# Side-chain replacements in a nanobody against a CopG family regulator

The target was a CopG family transcriptional regulator from Halobacteria.

Target sequence: MSSSPQTETYEVTLTRDEQWVAHHVLSNRFDEALDDDETPPEWVLESLEAIEADAETRLTGSQADRLYTALTAYVDRDDAPDGDVVHGSAALETLEGVREA

Starting nanobody, numbered sequentially along its chain: QVQLVESGGGMVQPGGSLRLSCAASGFTFSVHAMSWVRRAPGKGPEWVSTIMYTGQWKSYADSVKGRFTISRDNAKNTLYLQMNSLKPEDTALYYCARDPGPTLDRPDAHWGQGTQVTVSS

Structure prediction before any mutation:
Amino acid sequence: MSSSPQTETYEVTLTRDEQWVAHHVLSNRFDEALDDDETPPEWVLESLEAIEADAETRLTGSQADRLYTALTAYVDRDDAPDGDVVHGSAALETLEGVREA
Amino acid sequence: QVQLVESGGGMVQPGGSLRLSCAASGFTFSVHAMSWVRRAPGKGPEWVSTIMYTGQWKSYADSVKGRFTISRDNAKNTLYLQMNSLKPEDTALYYCARDPGPTLDRPDAHWGQGTQVTVSS
């Protein structure tokens, strides 16, 4: 039987500008949990660690899916800066392409 | 409640040095990118430098590269800006900001009150 895709890691190559948008989104999720008196989800902390660890980011399928969802919500905001929409959308394409490979 | 309090500004001669500090509270400092932004008299805000949360990624505006150094101490919830070889055009109110983005317009950004740096002979 095949292994679960949620335990495999994928190389997700992001530029520094893309990492900065992803980091911003993850940091906001961390704060939202604390504002609700909840423990920040482990996937958020793990993804923050993965994004800044080096130039090559490795994510599990679950982390990539959840980051994809969070980035999509951010770039769809009416008040998201144009640069964040551009770099966030490029990061979304990278996340989607890596999982299909 | 997010609070960012800058200090370390002052008056210096051209060629001098200053070190700015920003004390952070009310949020988990260690998971946020932090920036320095300055506002010169009669001008809009200008991004100066950003540091990611581990301190390994740093970026600077061209106007300050080689002269300014951003750093952070996550154990002390403090952001720093070491400013060397100061020029009169560095005269500005310097703000500590929680991740305002490179164009300074992220909706979730938080800003301090600023500390004045004045460079004059």
């Amino acid at each position: 039987m095949s292994s679960s895709p949620q335990t495999e890691t994928y190389e997700v190559t992001l530029t520094r500008d893309e990492q900065w948008v992803a980091h911003h989104v993850l940091s906001n999720r961390f704060d939202e949990a604390l504002d609700d008196d909840e423990t920040p989800p482990e996937w958020v902390l793990e993804s923050l660690e993965a994004i800044e660890a080096d130039a090559e980011t490795r994510l599990t399928g679950s982390q990539a899916d959840r980051l994809y969802t969070a980035l999509t919500a951010y770039v769809d905001r009416d008040d998201a800066p144009d640069g964040d929409v551009v770099h966030g959308s490029a990061a979304l394409e990278t996340l989607e392409g890596v999982r299909e490979a | 409640q997010v609070q960012l309090v800058e200090s370390g500004g002052g008056m210096v001669q051209p060629g001098g040095s200053l070190r700015l500090s920003c004390a952070a509270s009310g949020f988990t400092f260690s998971v946020h990118a932090m920036s320095w932004v300055r506002r010169a008299p009669g001008k809009g805000p200008e991004w100066v430098s950003t540091i990611m949360y581990t301190g390994q990624w740093k970026s600077y505006a061209d106007s300050v590269k080689g002269r300014f150094t951003i750093s952070r101490d996550n154990a002390k919830n403090t952001l720093y800006l070491q400013m060397n070889s100061l020029k009169p055009e560095d005269t500005a109110l310097y703000y500590c900001a929680r991740d305002p983005g490179p164009t300074l317009d992220r909706p979730d950004a938080h800003w301090g009150q600023g500390t004045q740096v004045t460079v004059s002979s």

All structures and outcomes were inferred from computational predictions rather than measured.

## Variant 1: p.Arg106Gly

Following p.Arg106Gly, the binder was predicted to bind less tightly than the reference (the best design so far, here the starting nanobody). Arg106 in CDR3 had rested against target His24 and formed a salt bridge with target Asp84. Glycine, lacking a side chain, did neither, and binder Asp99 also lost its hydrogen bonds to target Trp20 and His24.

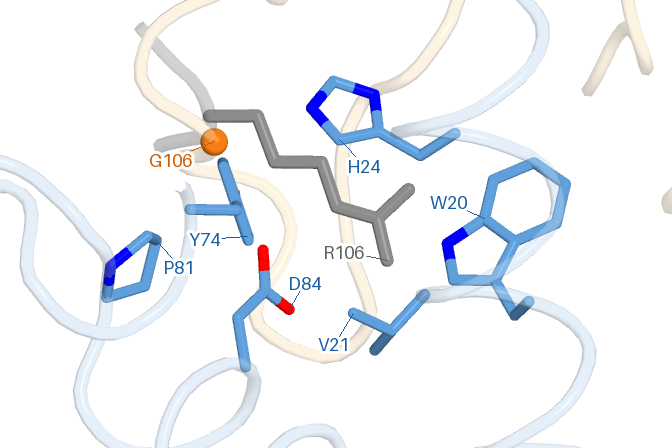
Binder p.Arg106Gly near target His24 and Asp84, with the old side chain gray, the new residue orange and target residues blue. Dashes in these pictures mark polar contacts in a single prediction; some don't hold up in repeat predictions, and the text doesn't count them.

## Variant 2: p.Arg98Pro and p.Arg106His

The binder bearing p.Arg98Pro and p.Arg106His underperformed the reference in the prediction. Both CDR3 arginines had formed salt bridges, to target Asp31 and Asp84 respectively. Pro98 made no consistent contact, while His106 reached target Asp84 through a hydrogen bond. Losing either charge pair could have contributed.

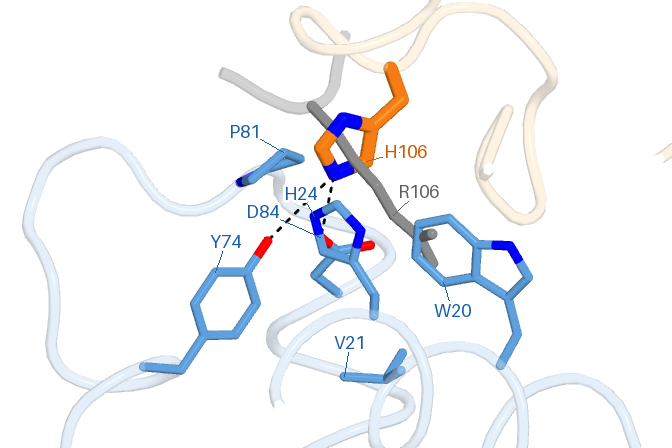
Binder p.Arg106His beside target Trp20, His24, Pro81 and Asp84.

## Variant 3: p.Tyr53Phe and p.Arg106Pro

Together, p.Tyr53Phe and p.Arg106Pro were expected to lower affinity sharply. The complex could not be modelled reliably, leaving the new contacts unknown. In CDR2, Tyr53 had hydrogen-bonded to the backbone of target Glu49, and phenylalanine lacks the necessary hydroxyl. Proline removed the charge facing target Asp84 and may also have distorted CDR3.

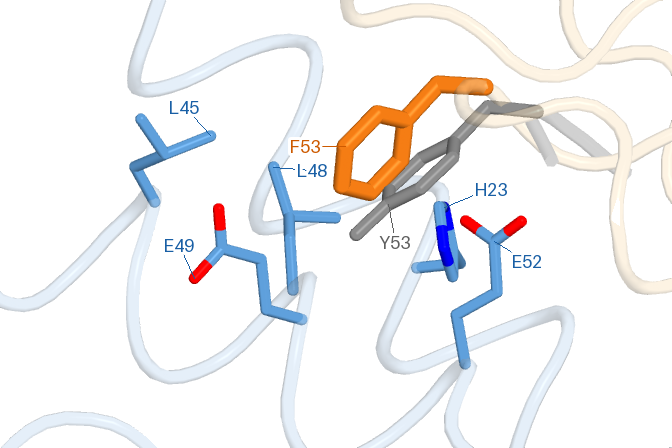
Binder p.Tyr53Phe with target His23, Leu48, Glu49 and Glu52.

## Variant 4: p.Met52Phe and p.Tyr53Leu

Bearing p.Met52Phe and p.Tyr53Leu, the binder was predicted to bind more strongly, and it became the reference. In CDR2, Phe52 still touched target Trp20 and His23. Leu53 kept contact with target His23 and Leu48 and a backbone hydrogen bond to target Glu52, but lost the bond to target Glu49. Binder Arg106 gained contact with target Trp20. Better nonpolar fit was plausible, though neither replacement could be credited alone.

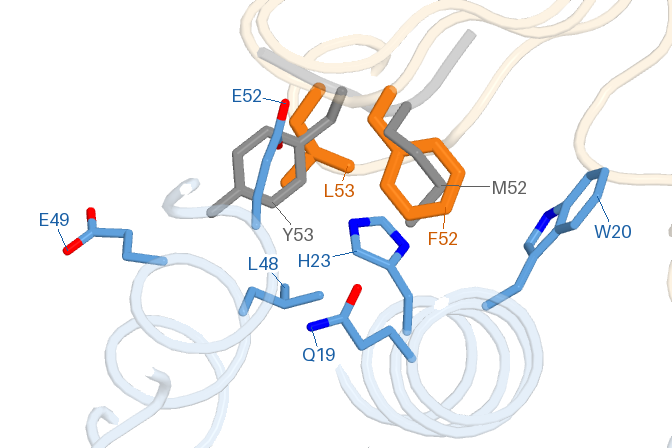
Binder p.Met52Phe and p.Tyr53Leu among target Trp20, His23, Leu48 and Glu52.

## Variant 5: p.Phe52Leu and p.Lys58Thr

Following p.Phe52Leu and p.Lys58Thr, modelled binding was far tighter, and both CDR2 replacements were carried forward. Leu52 exchanged contact with target Trp20 for target Glu52. Lys58 had lacked a stable partner, whereas the backbone of Thr58 hydrogen-bonded to target Arg16. Neighbouring binder Trp57 gained a hydrogen bond to target Gln19, suggesting that the pair seated CDR2 better against this helix.

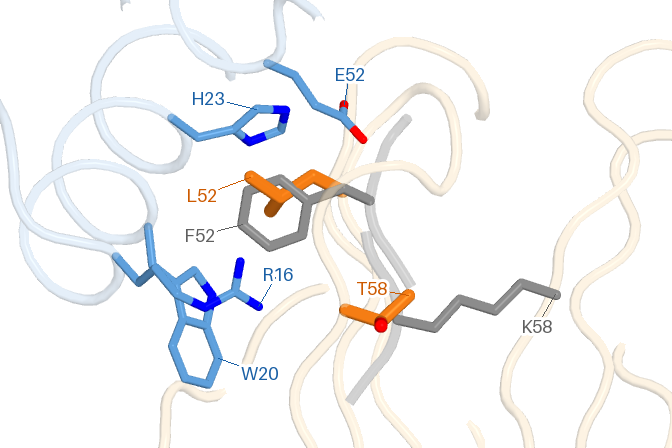
Binder p.Phe52Leu and p.Lys58Thr with target Arg16, Trp20, His23 and Glu52.

## Variant 6: p.Ser35Arg

The binder bearing p.Ser35Arg fell far short of the reference in the prediction. Ser35, at the end of CDR1, had only grazed target Trp20. No dependable binding arrangement emerged, but a long, charged side chain may have been hard to fit where serine had sat.

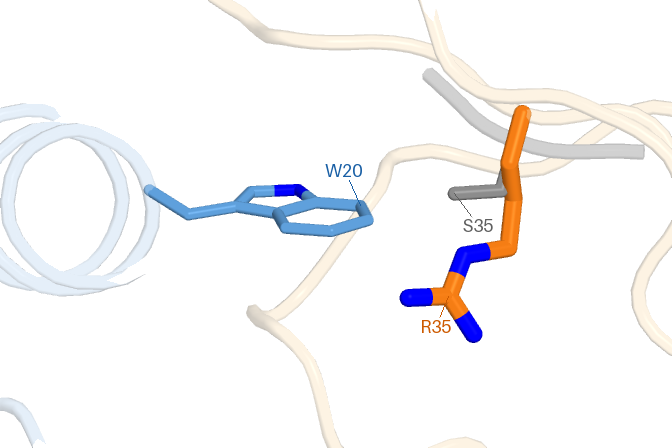
Binder p.Ser35Arg with target Trp20.

## Variant 7: p.Thr28Ile and p.Gly101Ser

Combining p.Thr28Ile and p.Gly101Ser was expected to reduce affinity greatly. Thr28 in CDR1 had leaned on target Phe30, and Gly101 in CDR3 had brushed target Trp20. The variant's placement was uncertain, so contacts could not explain the loss. Glycine may have allowed a loop shape that serine disfavored.

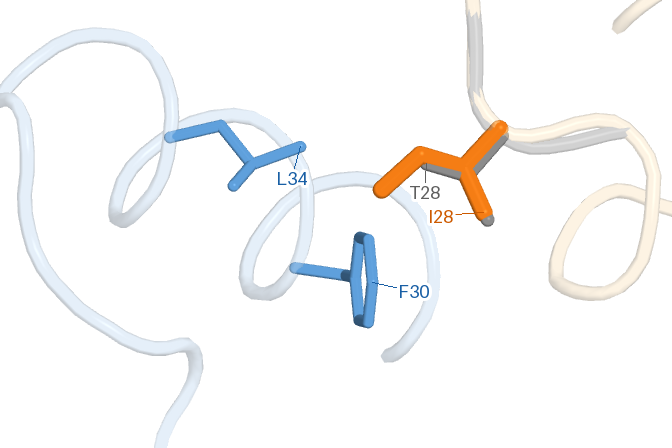
Binder p.Thr28Ile, superimposed on the reference pose, near target Phe30 and Leu34.

## Variant 8: p.Ala33Pro and p.Leu52Met

Bearing p.Ala33Pro and p.Leu52Met, the binder was computed to bind less strongly. Pro33 in CDR1 pressed against target Trp20 and His23, which alanine had scarcely reached, and Met52 touched both too. However, hydrogen bonds from binder Trp57 and Thr58 to target Gln19 and Arg16 disappeared, perhaps outweighing the added packing.

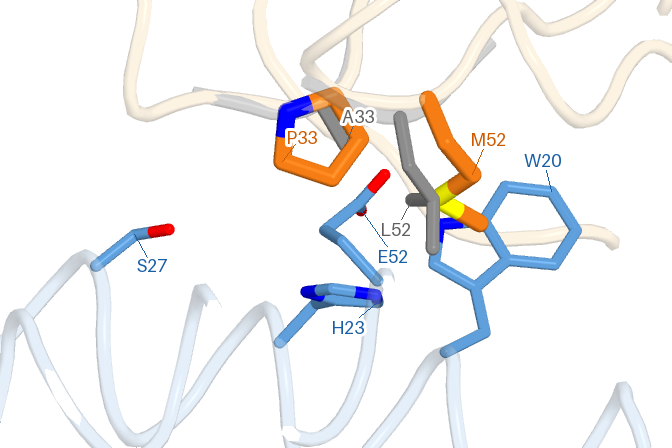
Binder p.Ala33Pro and p.Leu52Met beside target Trp20, His23, Ser27 and Glu52.

## Variant 9: p.Arg106Trp

Following p.Arg106Trp, the binder was predicted to bind far less tightly. Tryptophan lay against target Trp20 and His24 and hydrogen-bonded to target Asp84, but could not form the salt bridge. Binder Asp99 also lost both hydrogen bonds to the target. Aromatic bulk apparently could not replace arginine's charge and flexible reach.

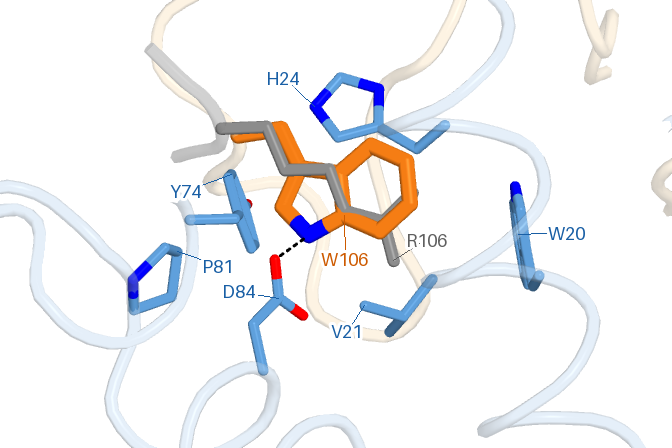
Binder p.Arg106Trp among target Trp20, His24, Pro81 and Asp84.

## Variant 10: p.Asp105Phe and p.Pro107Glu

The binder bearing p.Asp105Phe and p.Pro107Glu was predicted to underperform the reference by a wide margin. These CDR3 positions had met a target loop at Pro81 and Asp79, respectively. With no trustworthy model of the new complex, repulsion between binder Glu107 and target Asp79 remained a conjecture, as did crowding by phenylalanine.

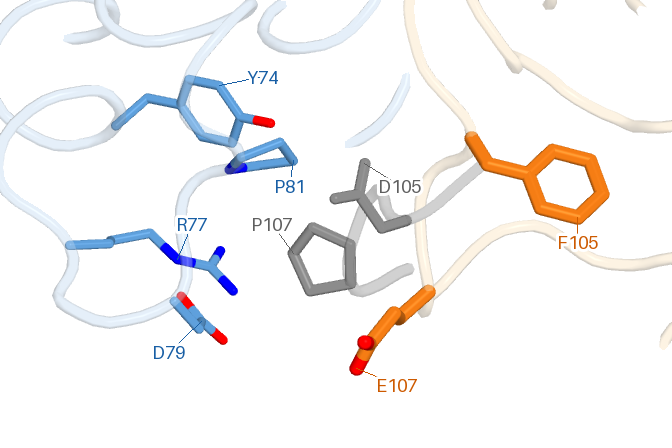
Binder p.Asp105Phe and p.Pro107Glu with target Tyr74, Arg77, Asp79 and Pro81.

## Variant 11: p.Leu53Tyr and p.Asp99Met

Introducing p.Leu53Tyr and p.Asp99Met was expected to lower affinity steeply. The binder could not be placed with confidence. Tyr53 had been accommodated in the starting design, so suspicion fell more on Met99 in CDR3, which could not reproduce aspartate's hydrogen bonds to target Trp20 and His24. The two effects were not separated, however.

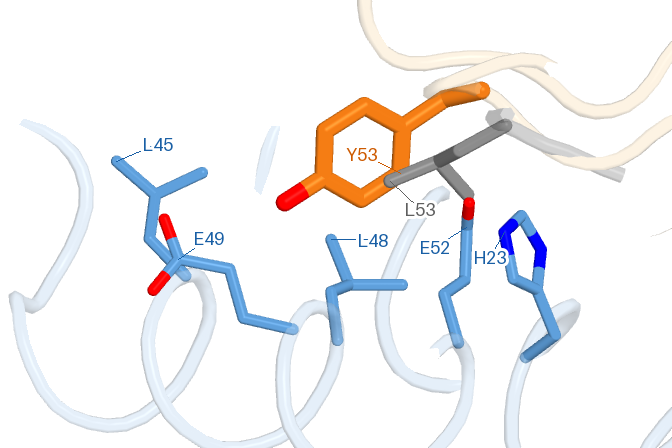
Binder p.Leu53Tyr with target His23, Leu48, Glu49 and Glu52.

## Variant 12: p.Thr28Asn and p.Asp99Pro

Bearing p.Thr28Asn and p.Asp99Pro, the binder had much weaker predicted binding. Its position on the target was unresolved. Asn28 offered target Phe30 less nonpolar surface than threonine, while Pro99 removed the carboxylate that had engaged target Trp20 and His24. Either change could have mattered.

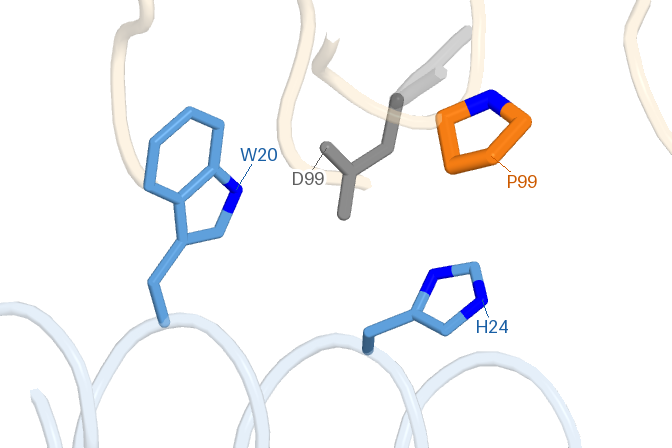
Binder p.Asp99Pro, overlaid on the reference pose, near target Trp20 and His24.

## Variant 13: p.Trp57Asp

Following p.Trp57Asp, the binder was expected to hold the target far less tightly. Trp57 in CDR2 had spanned target Arg16, Gln19, Trp20 and Glu52, hydrogen-bonding to the first two. Aspartate touched only target Glu52, a like charge, and binder Asp99 lost its bond to target Trp20. The broad indole ring therefore appeared to be an anchor.

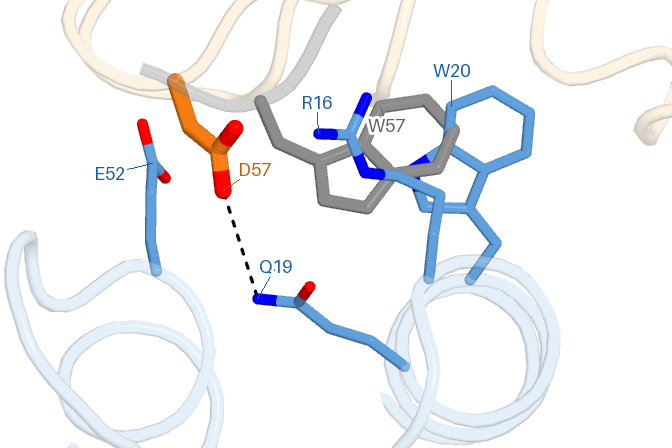
Binder p.Trp57Asp beside target Arg16, Gln19, Trp20 and Glu52.

## Variant 14: p.Asp99Asn and p.Pro107Asn

The binder bearing p.Asp99Asn and p.Pro107Asn ranked far below the reference in the prediction. Despite resembling aspartate, Asn99 merely touched target His24, bonding to neither it nor target Trp20. Asn107 replaced proline's packing with a hydrogen bond to target Asp79, and binder Arg106 lost packing against target Asp84. The new bond apparently did not offset these losses.

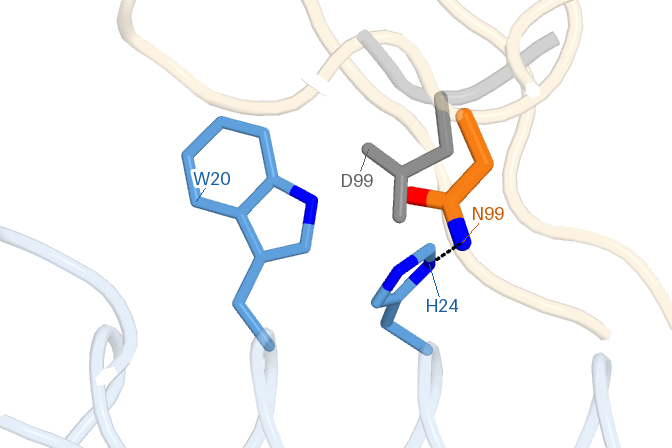
Binder p.Asp99Asn near target Trp20 and His24.

## Variant 15: p.Asp108Glu

The p.Asp108Glu replacement was expected to leave affinity essentially intact, and it was not carried forward. The longer CDR3 side chain kept the salt bridge to target Arg77 and moved its hydrogen bond from target Asn28 to target His24, seemingly an even exchange.

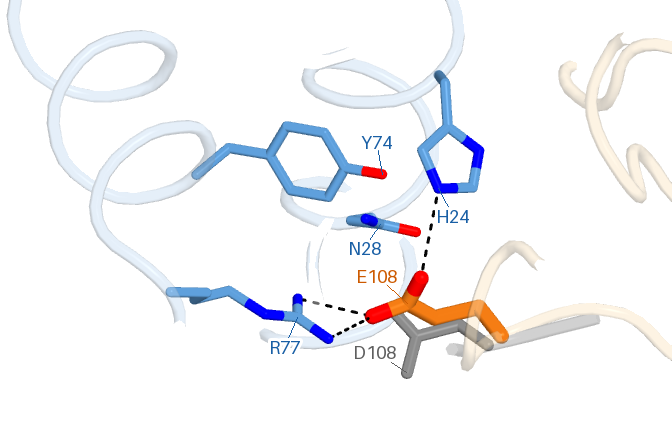
Binder p.Asp108Glu among target His24, Asn28, Tyr74 and Arg77.

## Variant 16: p.Leu53Gly

Bearing p.Leu53Gly, the binder was predicted to bind more strongly, and it became the reference. Glycine gave up leucine's packing against target His23 and Leu48 while preserving the backbone hydrogen bond to target Glu52. The contacts did not explain the gain, although greater backbone freedom may have eased strain in CDR2.

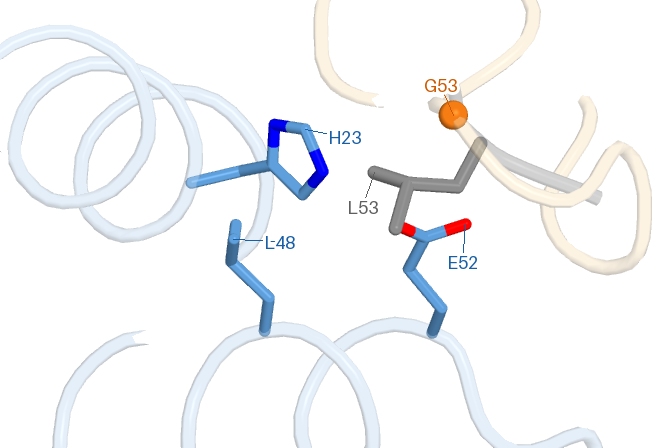
Binder p.Leu53Gly beside target His23, Leu48 and Glu52.

## Variant 17: p.Leu52Met and p.Gln56Gly

Following p.Leu52Met and p.Gln56Gly, the binder was predicted to bind about as tightly as the reference, which stayed unchanged. Met52 added target Gln19, Trp20 and Ile51 to leucine's contacts, while binder position 56 only skimmed the target before and after. Broader contact brought no net benefit in this pairing.

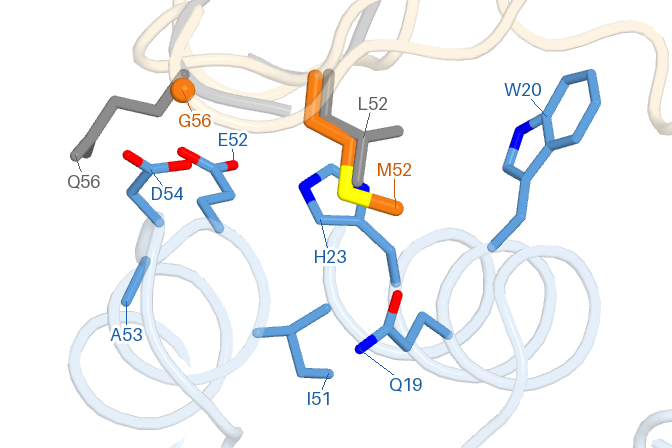
Binder p.Leu52Met and p.Gln56Gly with target Gln19, Trp20, His23, Ile51, Glu52 and Asp54.

## Variant 18: p.Thr54Asn and p.Ser59Thr

The binder bearing p.Thr54Asn and p.Ser59Thr performed like the reference in the prediction, and neither CDR2 replacement was kept. Asn54 retained the backbone hydrogen bond to target Glu52 but lost threonine's side-chain bond, and binder Leu52 stopped touching that glutamate. Thr59 gave up serine's marginal contact with target Arg16. The backbone bond may have been sufficient here.

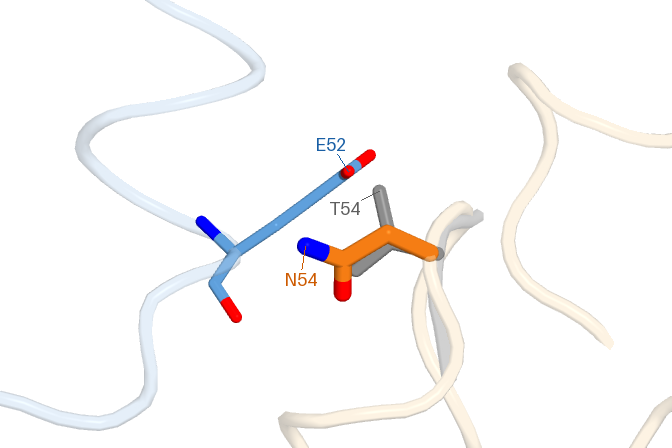
Binder p.Thr54Asn beside target Glu52.

## The overall best design

Variant 16 was the overall best, with far stronger predicted binding than the starting nanobody and a confidently modelled interface. It differed from the start by p.Met52Leu, p.Tyr53Gly and p.Lys58Thr, all in CDR2.

Final sequence: QVQLVESGGGMVQPGGSLRLSCAASGFTFSVHAMSWVRRAPGKGPEWVSTILGTGQWTSYADSVKGRFTISRDNAKNTLYLQMNSLKPEDTALYYCARDPGPTLDRPDAHWGQGTQVTVSS

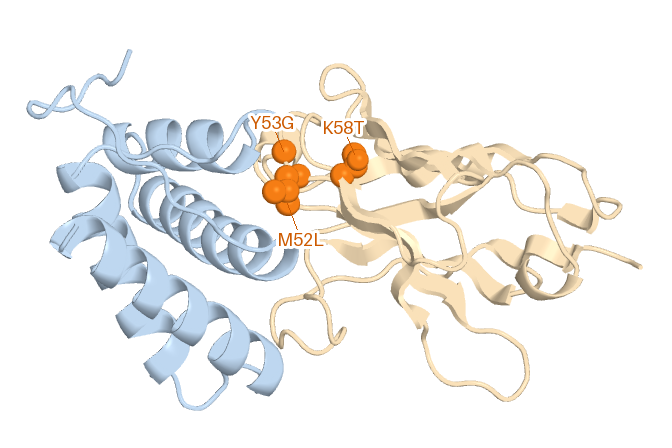
The final complex, with the target pale blue, the binder pale orange and side chains differing from the start as orange spheres.

## What this target wants from a binder

In CDR3, the predictions favored precise polar partners: aspartate at binder position 99 to accept hydrogen bonds from target Trp20 and His24, and arginine at 106 to lie against target His24 and pair with target Asp84. Every variant altering either fared worse, although Asp99 was never replaced alone. Binder position 108 accepted either acidic residue.

In CDR2, they favored a broad tryptophan at 57 across target Arg16, Gln19 and Trp20, glycine over leucine at 53, and Leu52 together with Thr58. Much of the recognition ran through the binder's backbone, from positions 53 and 54 to target Glu52 and from 58 to target Arg16.

The predictions disfavored arginine at binder position 35, aspartate at 57, and the paired replacements that disturbed Thr28 or the CDR3 residues Arg98, Gly101, Asp105 and Pro107, though individual blame remained uncertain. They also disfavored extra packing that came at the expense of existing hydrogen bonds or salt bridges.